A minibinder against a peptidyl-prolyl cis-trans isomerase

One valine stood out at the binding site on this Enterobacteriaceae peptidyl-prolyl cis-trans isomerase, sitting in a strand whose backbone was open to pairing. The starting design, an 80-residue minibinder, ran its own short strand alongside it and laid its third and fourth helices on the neighbouring surface. All structures and binding effects described here were computed, and none was measured.

Target: MSNSPPSDGKRYQEEFAKQKGVILSQGAYSRIDSLGEGKINDDDIVTVTIKEMLTDGTVINDMAAEDKVLAQKLKTYPPIFLAAIRRLENHGTVTIVIPAERAYGAEGRPPKIPPGATMVYSVSIIDAVAATPSA

Starting binder: QELKRLQLSGDADFVLKKMLKEIDNSPKFSDEEKKEYKKKLREMAKNIKNEEDFEKFLITFWEIPPGGAPISFLFEVLNR

The predicted pose of the binder on its target:
């Protein structure tokens, strides 16, 4: 399947929603790209990379390209990301498509994010480890 | 290869300040809604005594309609 940029975000969203395995949760769509291996739990410290894109493939942020990772307890991720990451096992990857109403809205975020933009995120789990309680 | 590990800040006053700014800048809330959400968050922040309280504080913010804050807010509250 090609990710060629469509003429608008609504059409991209509709096409994404039709793909096998895509679910709607928290007002956003997600597709497991690679499940991973190893159960993850809400209290785990889940380390991820996030790539933020427009529907035409324009990259807004790319943590992996900057050698950056984000680490926090799974249950403290924002609901859209939490719902999508929960679908994975360790080292999995998920694509999330977020309608403008749940992202940057009619305003966008000039200059990089236009008004009404549907946003596309790729989230990869780098590692998931149990939070170590204080002895 | 050295990775830059970003973490969510544990400083409740710092995180609260960023939450209040996000609410004030949102075109989605009426002035009355902004006041009520900010009052609730300020009261929660004053009552944080442990990690569990802080986690509830974060979760409450994420659940404020319309929810699903952009990733940019998350980066603003990181520690280091």
């Amino acid at each position: 399947m090609s990710n060629s940029p469509p003429s608008d975000g609504k059409r991209y969203q509709e096409e994404f929603a039709k793909q096998k395995g895509v679910i709607l949760s928290q007002g956003a769509y997600s597709r497991i790209d690679s499940l991973g291996e190893g159960k993850i739990n809400d209290d785990d410290i889940v380390t991820v990379t996030i790539k933020e894109m427009l529907t035409d493939g324009t990259v807004i942020n790319d943590m992996a390209a900057e050698d950056k990772v984000l680490a926090q307890k799974l249950k403290t991720y924002p609901p859209i990301f939490l719902a999508a990451i929960r679908r994975l096992e360790n080292h999995g990857t998920v694509t999330i498509v977020i309608p403008a109403e749940r992202a940057y809205g009619a305003e966008g975020r000039p200059p990089k994010i236009p008004p009404g933009a549907t946003m596309v995120y790729s989230v990869s789990i780098i590692d998931a480890v149990a939070a170590t309680p204080s002895a | 290869q050295e990775l830059k590990r970003l973490q969510l800040s544990g400083d409740a006053d710092f995180v609260l300040k960023k939450m209040l700014k996000e609410i004030d800048n949102s075109p989605k809330f009426s002035d009355e809604e902004k006041k009520e959400y900010k009052k609730k968050l300020r009261e929660m922040a004053k009552n944080i005594k442990n990690e569990e309280d802080f986690e509830k504080f974060l979760i409450t913010f994420w659940e404020i309609p319309p929810g699903g804050a952009p990733i940019s807010f998350l980066f603003e509250v990181l520690n280091r």

Each mutant was made from the best design at that point, the incumbent. The first carried L3I, in the loop before the binder's strand, where Leu3 rested against target Asp67. The edit yielded a binder predicted to be tighter. Ile3 lay against that valine, target Val69, and the fourth helix gained contacts with target Pro78, Ile98 and Tyr104, although contacts with Lys75 and Met63 were lost. A beta-branched side chain may suit the extended backbone here. L3I was kept.

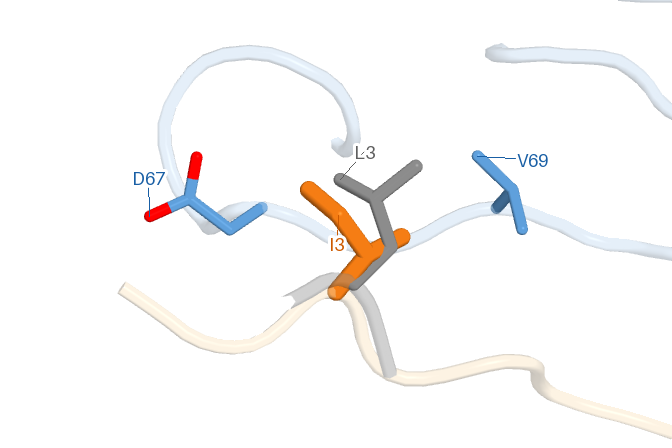
L3I near target Asp67 and Val69, with the old side chain in gray, the new one in orange and target residues in blue. Only one of the repeated predictions is pictured each time, with dashes for its possible hydrogen bonds; a bond that most other predictions lack is treated as absent in the text.

E55H changed the third helix, where Glu55 formed a salt bridge with target Lys73 and leaned on Thr76. This form was predicted to perform worse than the incumbent. His55 still reached Thr76 but no longer engaged Lys73, probably because a mostly neutral imidazole is a poor partner for a lysine.

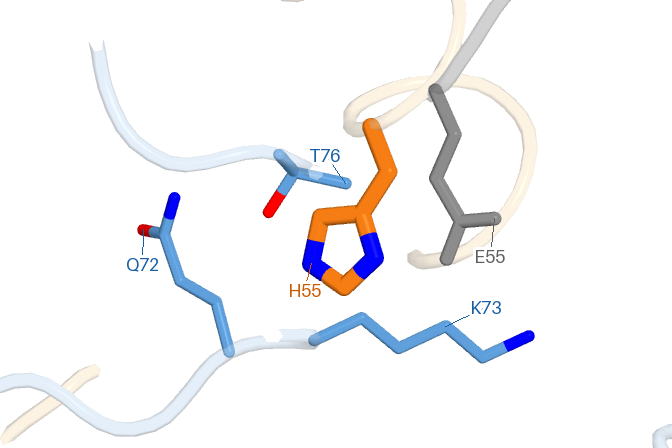
E55H with target Gln72, Lys73 and Thr76.

A69G/S72M altered the fourth helix, where Ala69 had no lasting contact and Ser72 touched target Tyr104. The pair was a downgrade to modelled binding. Gly69 made a backbone hydrogen bond to target Ala103 and Met72 reached Tyr104 and Arg109, but binder Ile71 and Leu74 came away from target Ala103 and Phe81, respectively. The new contacts may have cost more useful packing, though neither edit could be singled out.

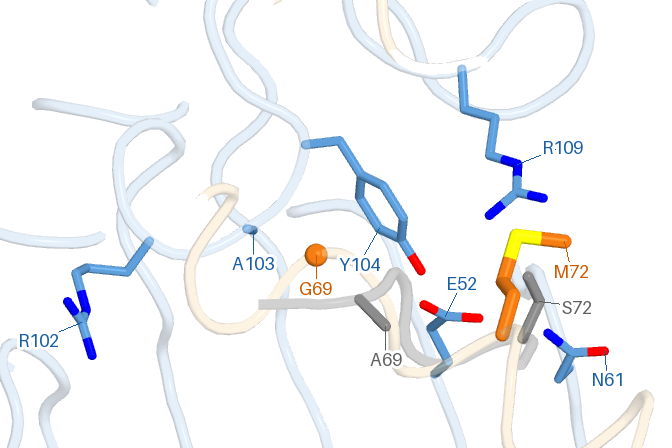
A69G/S72M, with the old binder laid onto the new pose, near target Ala103, Tyr104 and Arg109.

E55L/E76M replaced two binder glutamates that formed salt bridges, Glu55 with target Lys73 and Glu76, on the fourth helix, with target Arg109. Predicted affinity decreased sharply. The binder could not be placed reliably, so there were no new contacts to read. Removing the partners of both basic residues was a plausible cause.

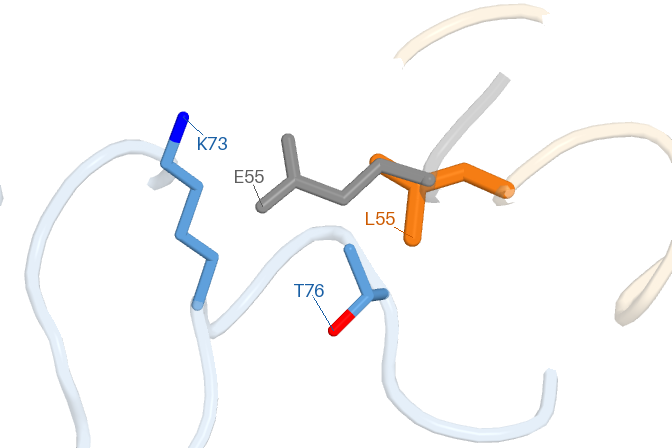
E55L with target Lys73 and Thr76.

L6H fell in the binder's strand, where Leu6 lay against target Lys68 and shared backbone hydrogen bonds with Val69 and Ala71. With this edit included, the binder was expected to underperform the incumbent. The pose moved, His6 held no stable contact, and binder Lys4 lost its backbone bond to Val69. The pairing uses main-chain atoms, but it seemed to need a nonpolar side chain here to stay seated.

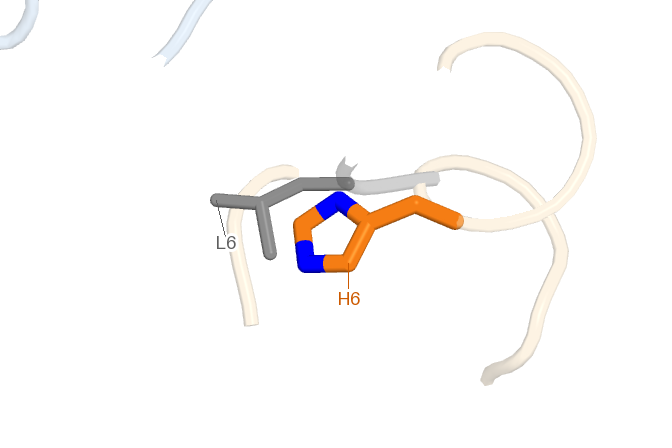
L6H, with the old binder laid onto the new pose.

I3H/E55L changed binder Ile3, which touched target Val69, and Glu55, the partner of target Lys73 and Thr76. Together they yielded a far looser binder in the prediction, with no trustworthy pose. Both mutants containing E55L had now behaved this way, which cast suspicion on the leucine, although it was never tested alone.

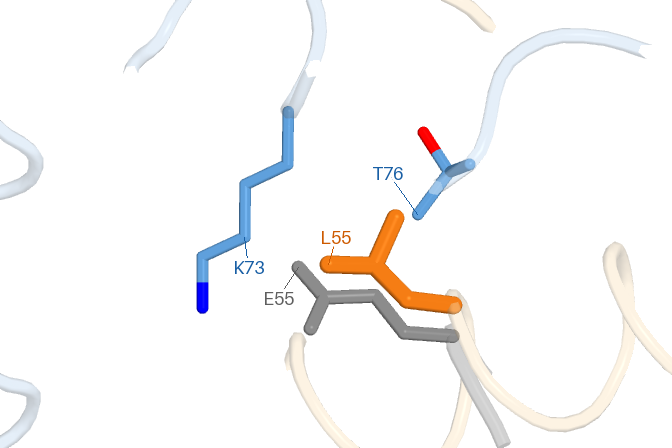
The E55L edit of I3H/E55L, with target Lys73 and Thr76.

R5L/P70L replaced Arg5, which lay on target Val69 from the binder's strand, and Pro70 of the fourth helix, which grazed target Ala103. This form was computed to perform worse than the incumbent. Leu5 only brushed target Ala71, Leu70 only brushed Pro78 and Pro79, and binder Leu74 left target Phe81. Apparently neither leucine found enough surface to repay the lost packing.

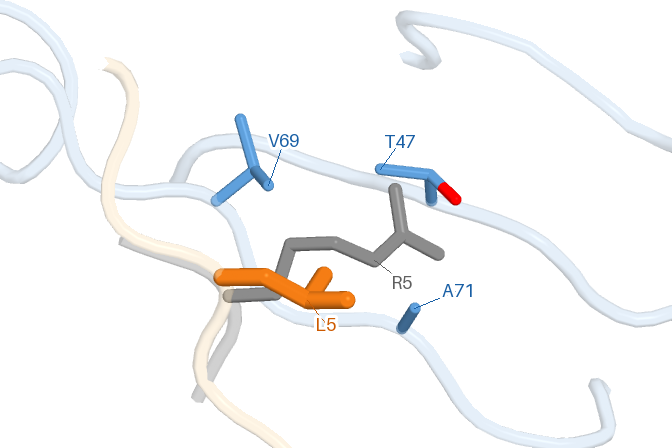
R5L with target Thr47, Val69 and Ala71.

L6I/A69G edited binder Leu6, still against target Lys68 and paired with Val69 and Ala71, along with Ala69, which had no regular partner. It was an upgrade to predicted binding. Ile6 preserved the strand contacts and Gly69 found no steady partner. Binder Leu8 gained target Leu70 and binder Leu78 made a backbone hydrogen bond to Lys68, while Leu74 lost target Pro78. Isoleucine's preference for strands could explain the gain, but the edits were not separated. Both were carried forward.

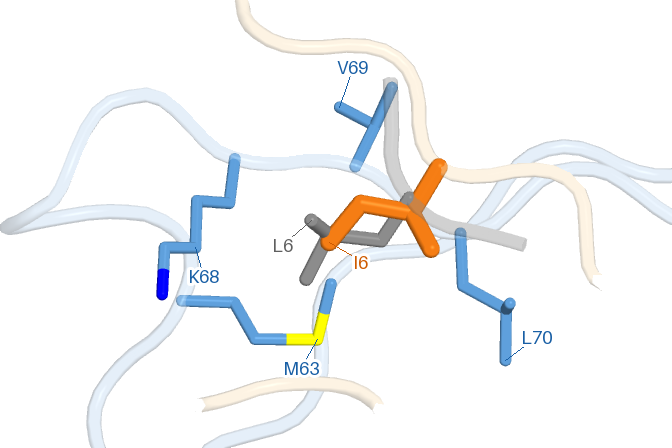
L6I with target Met63, Lys68, Val69 and Leu70.

E2S lay near the binder's amino terminus, where Glu2 only skimmed target Asp67. Predicted affinity was maintained. Ser2 was just as peripheral, which probably explained the indifference, and a new hydrogen bond from binder Arg5 to target Thr47 brought no evident benefit. The incumbent stayed.

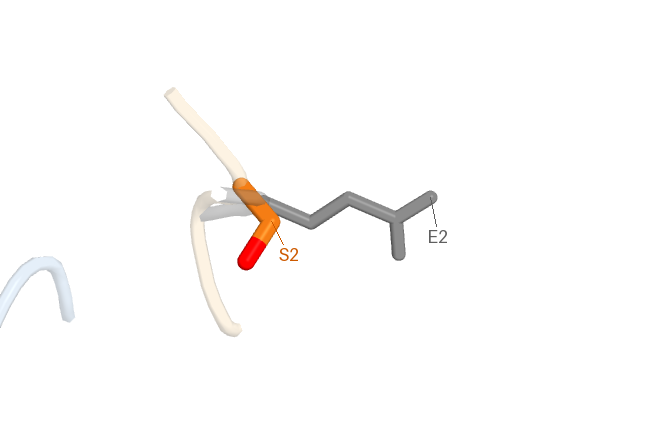
E2S in the binder.

L58I changed a third-helix leucine in glancing contact with target Gln72 and Thr76. With it, the binder was expected to track the incumbent closely. Ile58 settled against Thr76, but this marginal position seemed to accept either isomer, and the edit was not kept.

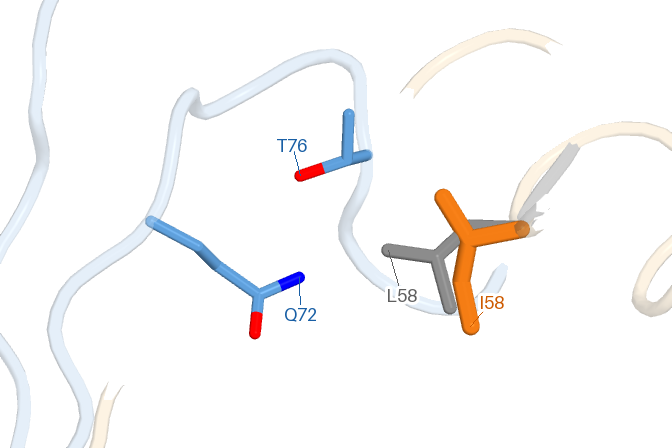
L58I with target Gln72 and Thr76.

E55D shortened binder Glu55, which in this incumbent bridged to target Lys73 and Lys75 and touched Thr76. The mutant gained predicted affinity and became the incumbent. Asp55 retained the Lys73 bridge and the Thr76 contact but not the bridge to Lys75, so the contacts did not explain the gain. Taken with histidine and leucine, the result suggested that the position needed a negative charge, perhaps best held on a less flexible side chain.

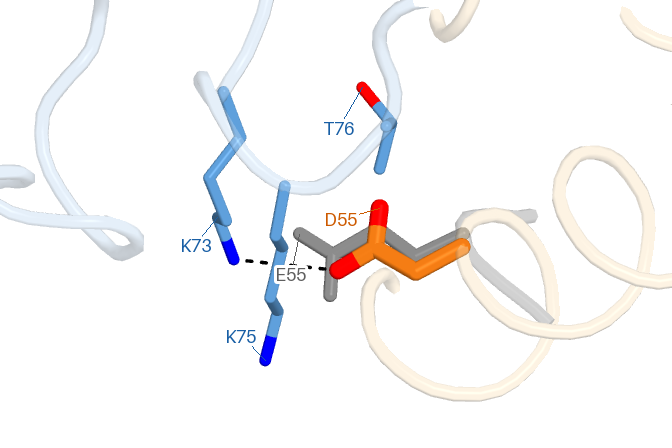
E55D with target Lys73, Lys75 and Thr76.

W62F altered the third-helix tryptophan that hydrogen-bonded to the backbone of target Thr76 and covered Tyr77, Pro78 and Pro79. It yielded a binder modelled as looser. Of those partners Phe62 kept only Pro78, and the binder's strand pairing rearranged, bringing its Lys4 near the like charge of target Lys68. Phenylalanine has a smaller face than indole and no NH to donate, and both differences probably mattered.

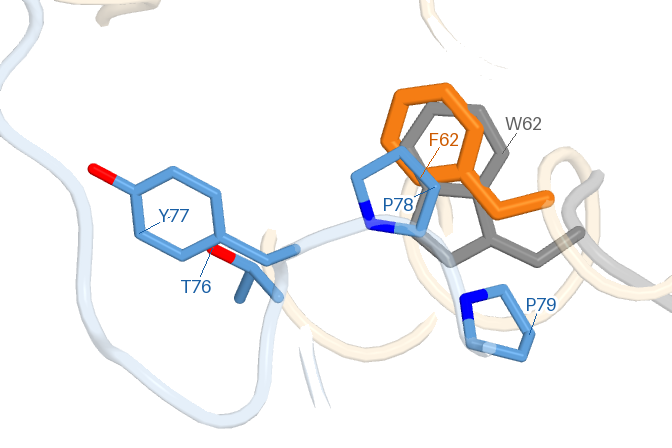
W62F with target Thr76, Tyr77, Pro78 and Pro79.

E2S/A12P/P70V/I71F ranged across the binder. Glu2 skimmed target Asp67, Ala12 in the first helix and Pro70 had no persistent contacts, and Ile71 sat among target Phe81, Ile98, Ala103, Tyr104 and Tyr121. This form was predicted to perform better than the incumbent, and all four edits were kept. Phe71 met the same residues, Val70 brushed target Pro78, Ser2 and Pro12 added no contacts, and binder Ser72 lost Tyr104. The fourth helix may have fitted better, but no single edit could take the credit.

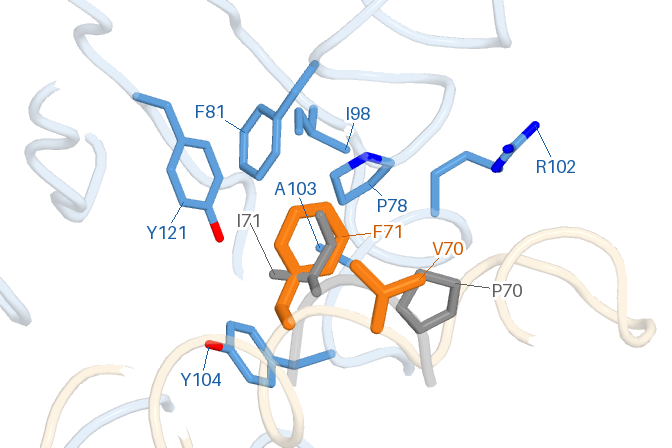
P70V/I71F with target Pro78, Phe81, Ile98, Ala103, Tyr104 and Tyr121.

F71L/N79D changed binder Phe71, in that largely aromatic pocket, and Asn79, a loop residue hydrogen-bonded to target Asn61. The pair was an upgrade to computed binding and was carried forward. Leu71 kept the pocket contacts except Ile98, while Asp79 gave up the hydrogen bond and merely grazed target Lys68. Since contacts were lost, the gain may have come from a more comfortable fit.

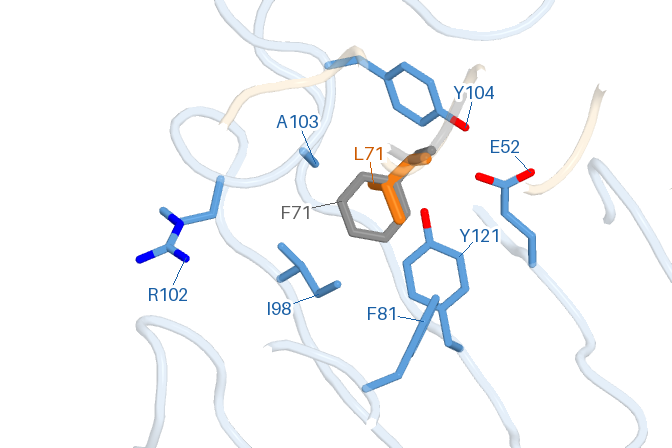
F71L with target Phe81, Ile98, Ala103, Tyr104 and Tyr121.

G68A added a methyl group to the fourth helix, where Gly68 shared a backbone hydrogen bond with target Ala103. Predicted affinity was essentially unchanged. Ala68 had no lasting contact, so that bond probably contributed little, or its loss was offset by alanine's liking for helices. The incumbent kept its glycine.

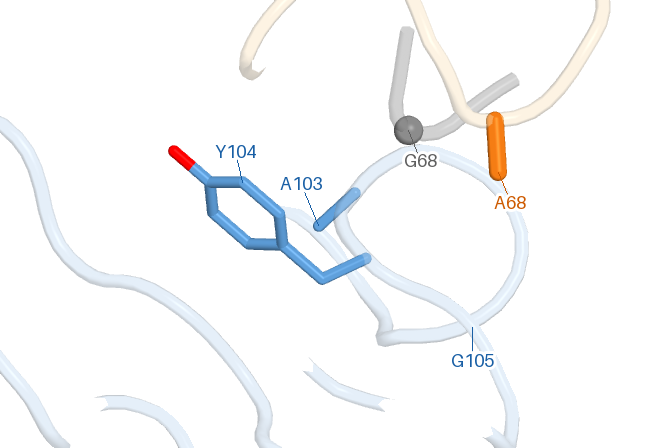
G68A with target Ala103, Tyr104 and Gly105.

F73R/F75I replaced two phenylalanines of the fourth helix. Phe73 had no regular target contact, whereas Phe75 lay against target Ile50, Glu52, Asn61 and Tyr121. With these edits, the binder was expected to fall far short of the incumbent. The pose shifted, Arg73 approached the like charge of target Arg109, and Ile75 touched target Leu70 instead of the ring's former partners. Binder Leu8, Ile59 and Trp62 also lost contacts. Repulsion and lost packing could each have contributed.

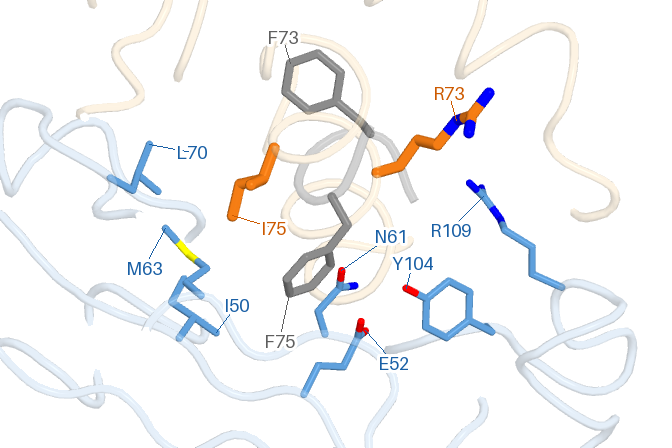
F73R/F75I with target Ile50, Glu52, Asn61, Leu70 and Arg109.

L71F restored the ring where binder Leu71 touched target Phe81, Ala103, Tyr104 and Tyr121. The mutant lost predicted affinity, even though Phe71 kept those partners and regained Ile98. Because binder Asp79 stayed, this isolated position 71 and showed leucine to be favored over phenylalanine in this background. The larger, more rigid ring may have crowded the pocket.

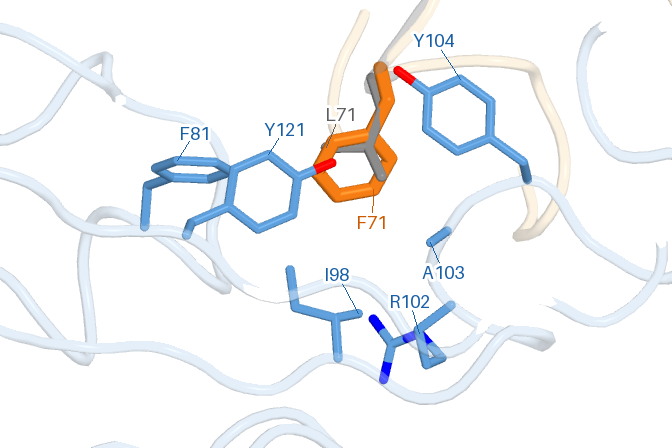
L71F with target Phe81, Ile98, Ala103, Tyr104 and Tyr121.

I6V/L58S/P66V/F75I involved binder Ile6, paired with the target strand, Leu58, lightly against target Gln72 and Thr76, Pro66, in a loop without steady contacts, and Phe75, on the patch around target Ile50. It yielded a binder predicted to be far looser. Val6 kept only its backbone bond to target Ala71, Ser58 and Val66 held nothing, and Ile75 moved to target Met63. A new salt bridge from binder Asp79 to target Lys68 did not compensate. The strand and the fourth helix both seemed to have lost their grip.

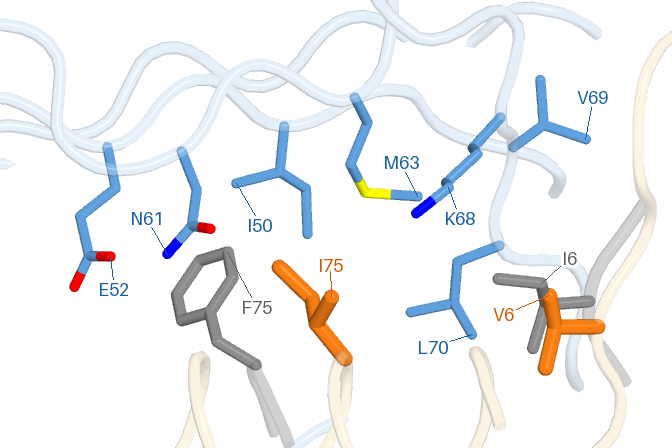
I6V/F75I with target Ile50, Glu52, Asn61, Met63, Lys68 and Val69.

F75I alone replaced the binder ring lying on target Ile50, Glu52, Asn61 and Tyr121. This form was predicted to perform far worse than the incumbent. Ile75 retained only Glu52, presumably because a short, branched side chain could not span the patch. This edit could therefore have accounted for much of the loss in both combinations that contained it.

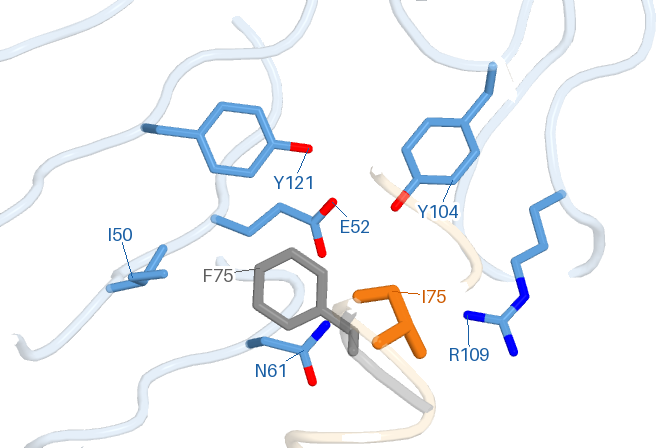
F75I with target Ile50, Glu52, Asn61 and Tyr121.

The best design overall was the incumbent established by F71L/N79D, which differed from the start by E2S/L3I/L6I/A12P/E55D/A69G/P70V/I71L/N79D. It was predicted to bind far better than the starting design, and its interface was modelled with confidence.

Final binder: QSIKRIQLSGDPDFVLKKMLKEIDNSPKFSDEEKKEYKKKLREMAKNIKNEEDFDKFLITFWEIPPGGGVLSFLFEVLDR

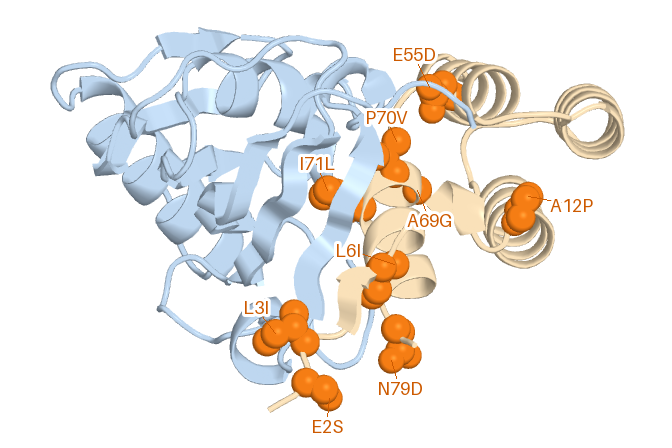
The whole final complex, with the target in pale blue, the binder in pale orange and side chains that differ from the start as orange spheres.

For this target, the predictions favored a binder that held three adjoining surfaces. Along target Asp67 to Ala71, they favored backbone pairing through binder residues 4 and 6, with isoleucine at 3 and an aliphatic side chain, leucine or isoleucine, at 6. From the third helix, they favored an acid at 55 facing target Lys73, preferably aspartate, and tryptophan at 62 to bond with the backbone of target Thr76 and cover the nearby prolines. From the fourth helix, they favored leucine at 71 among target Phe81, Tyr104 and Tyr121, and phenylalanine at 75 across Ile50, Glu52, Asn61 and Tyr121.

Binder positions 2, 58 and 68 tolerated the modest single edits tried. The changes to avoid, on these predictions, were removing the charge at 55, placing histidine at 6, shrinking the aromatic side chain at 62, enlarging leucine to phenylalanine at 71 and, most costly of the single edits, trading the ring at 75 for isoleucine.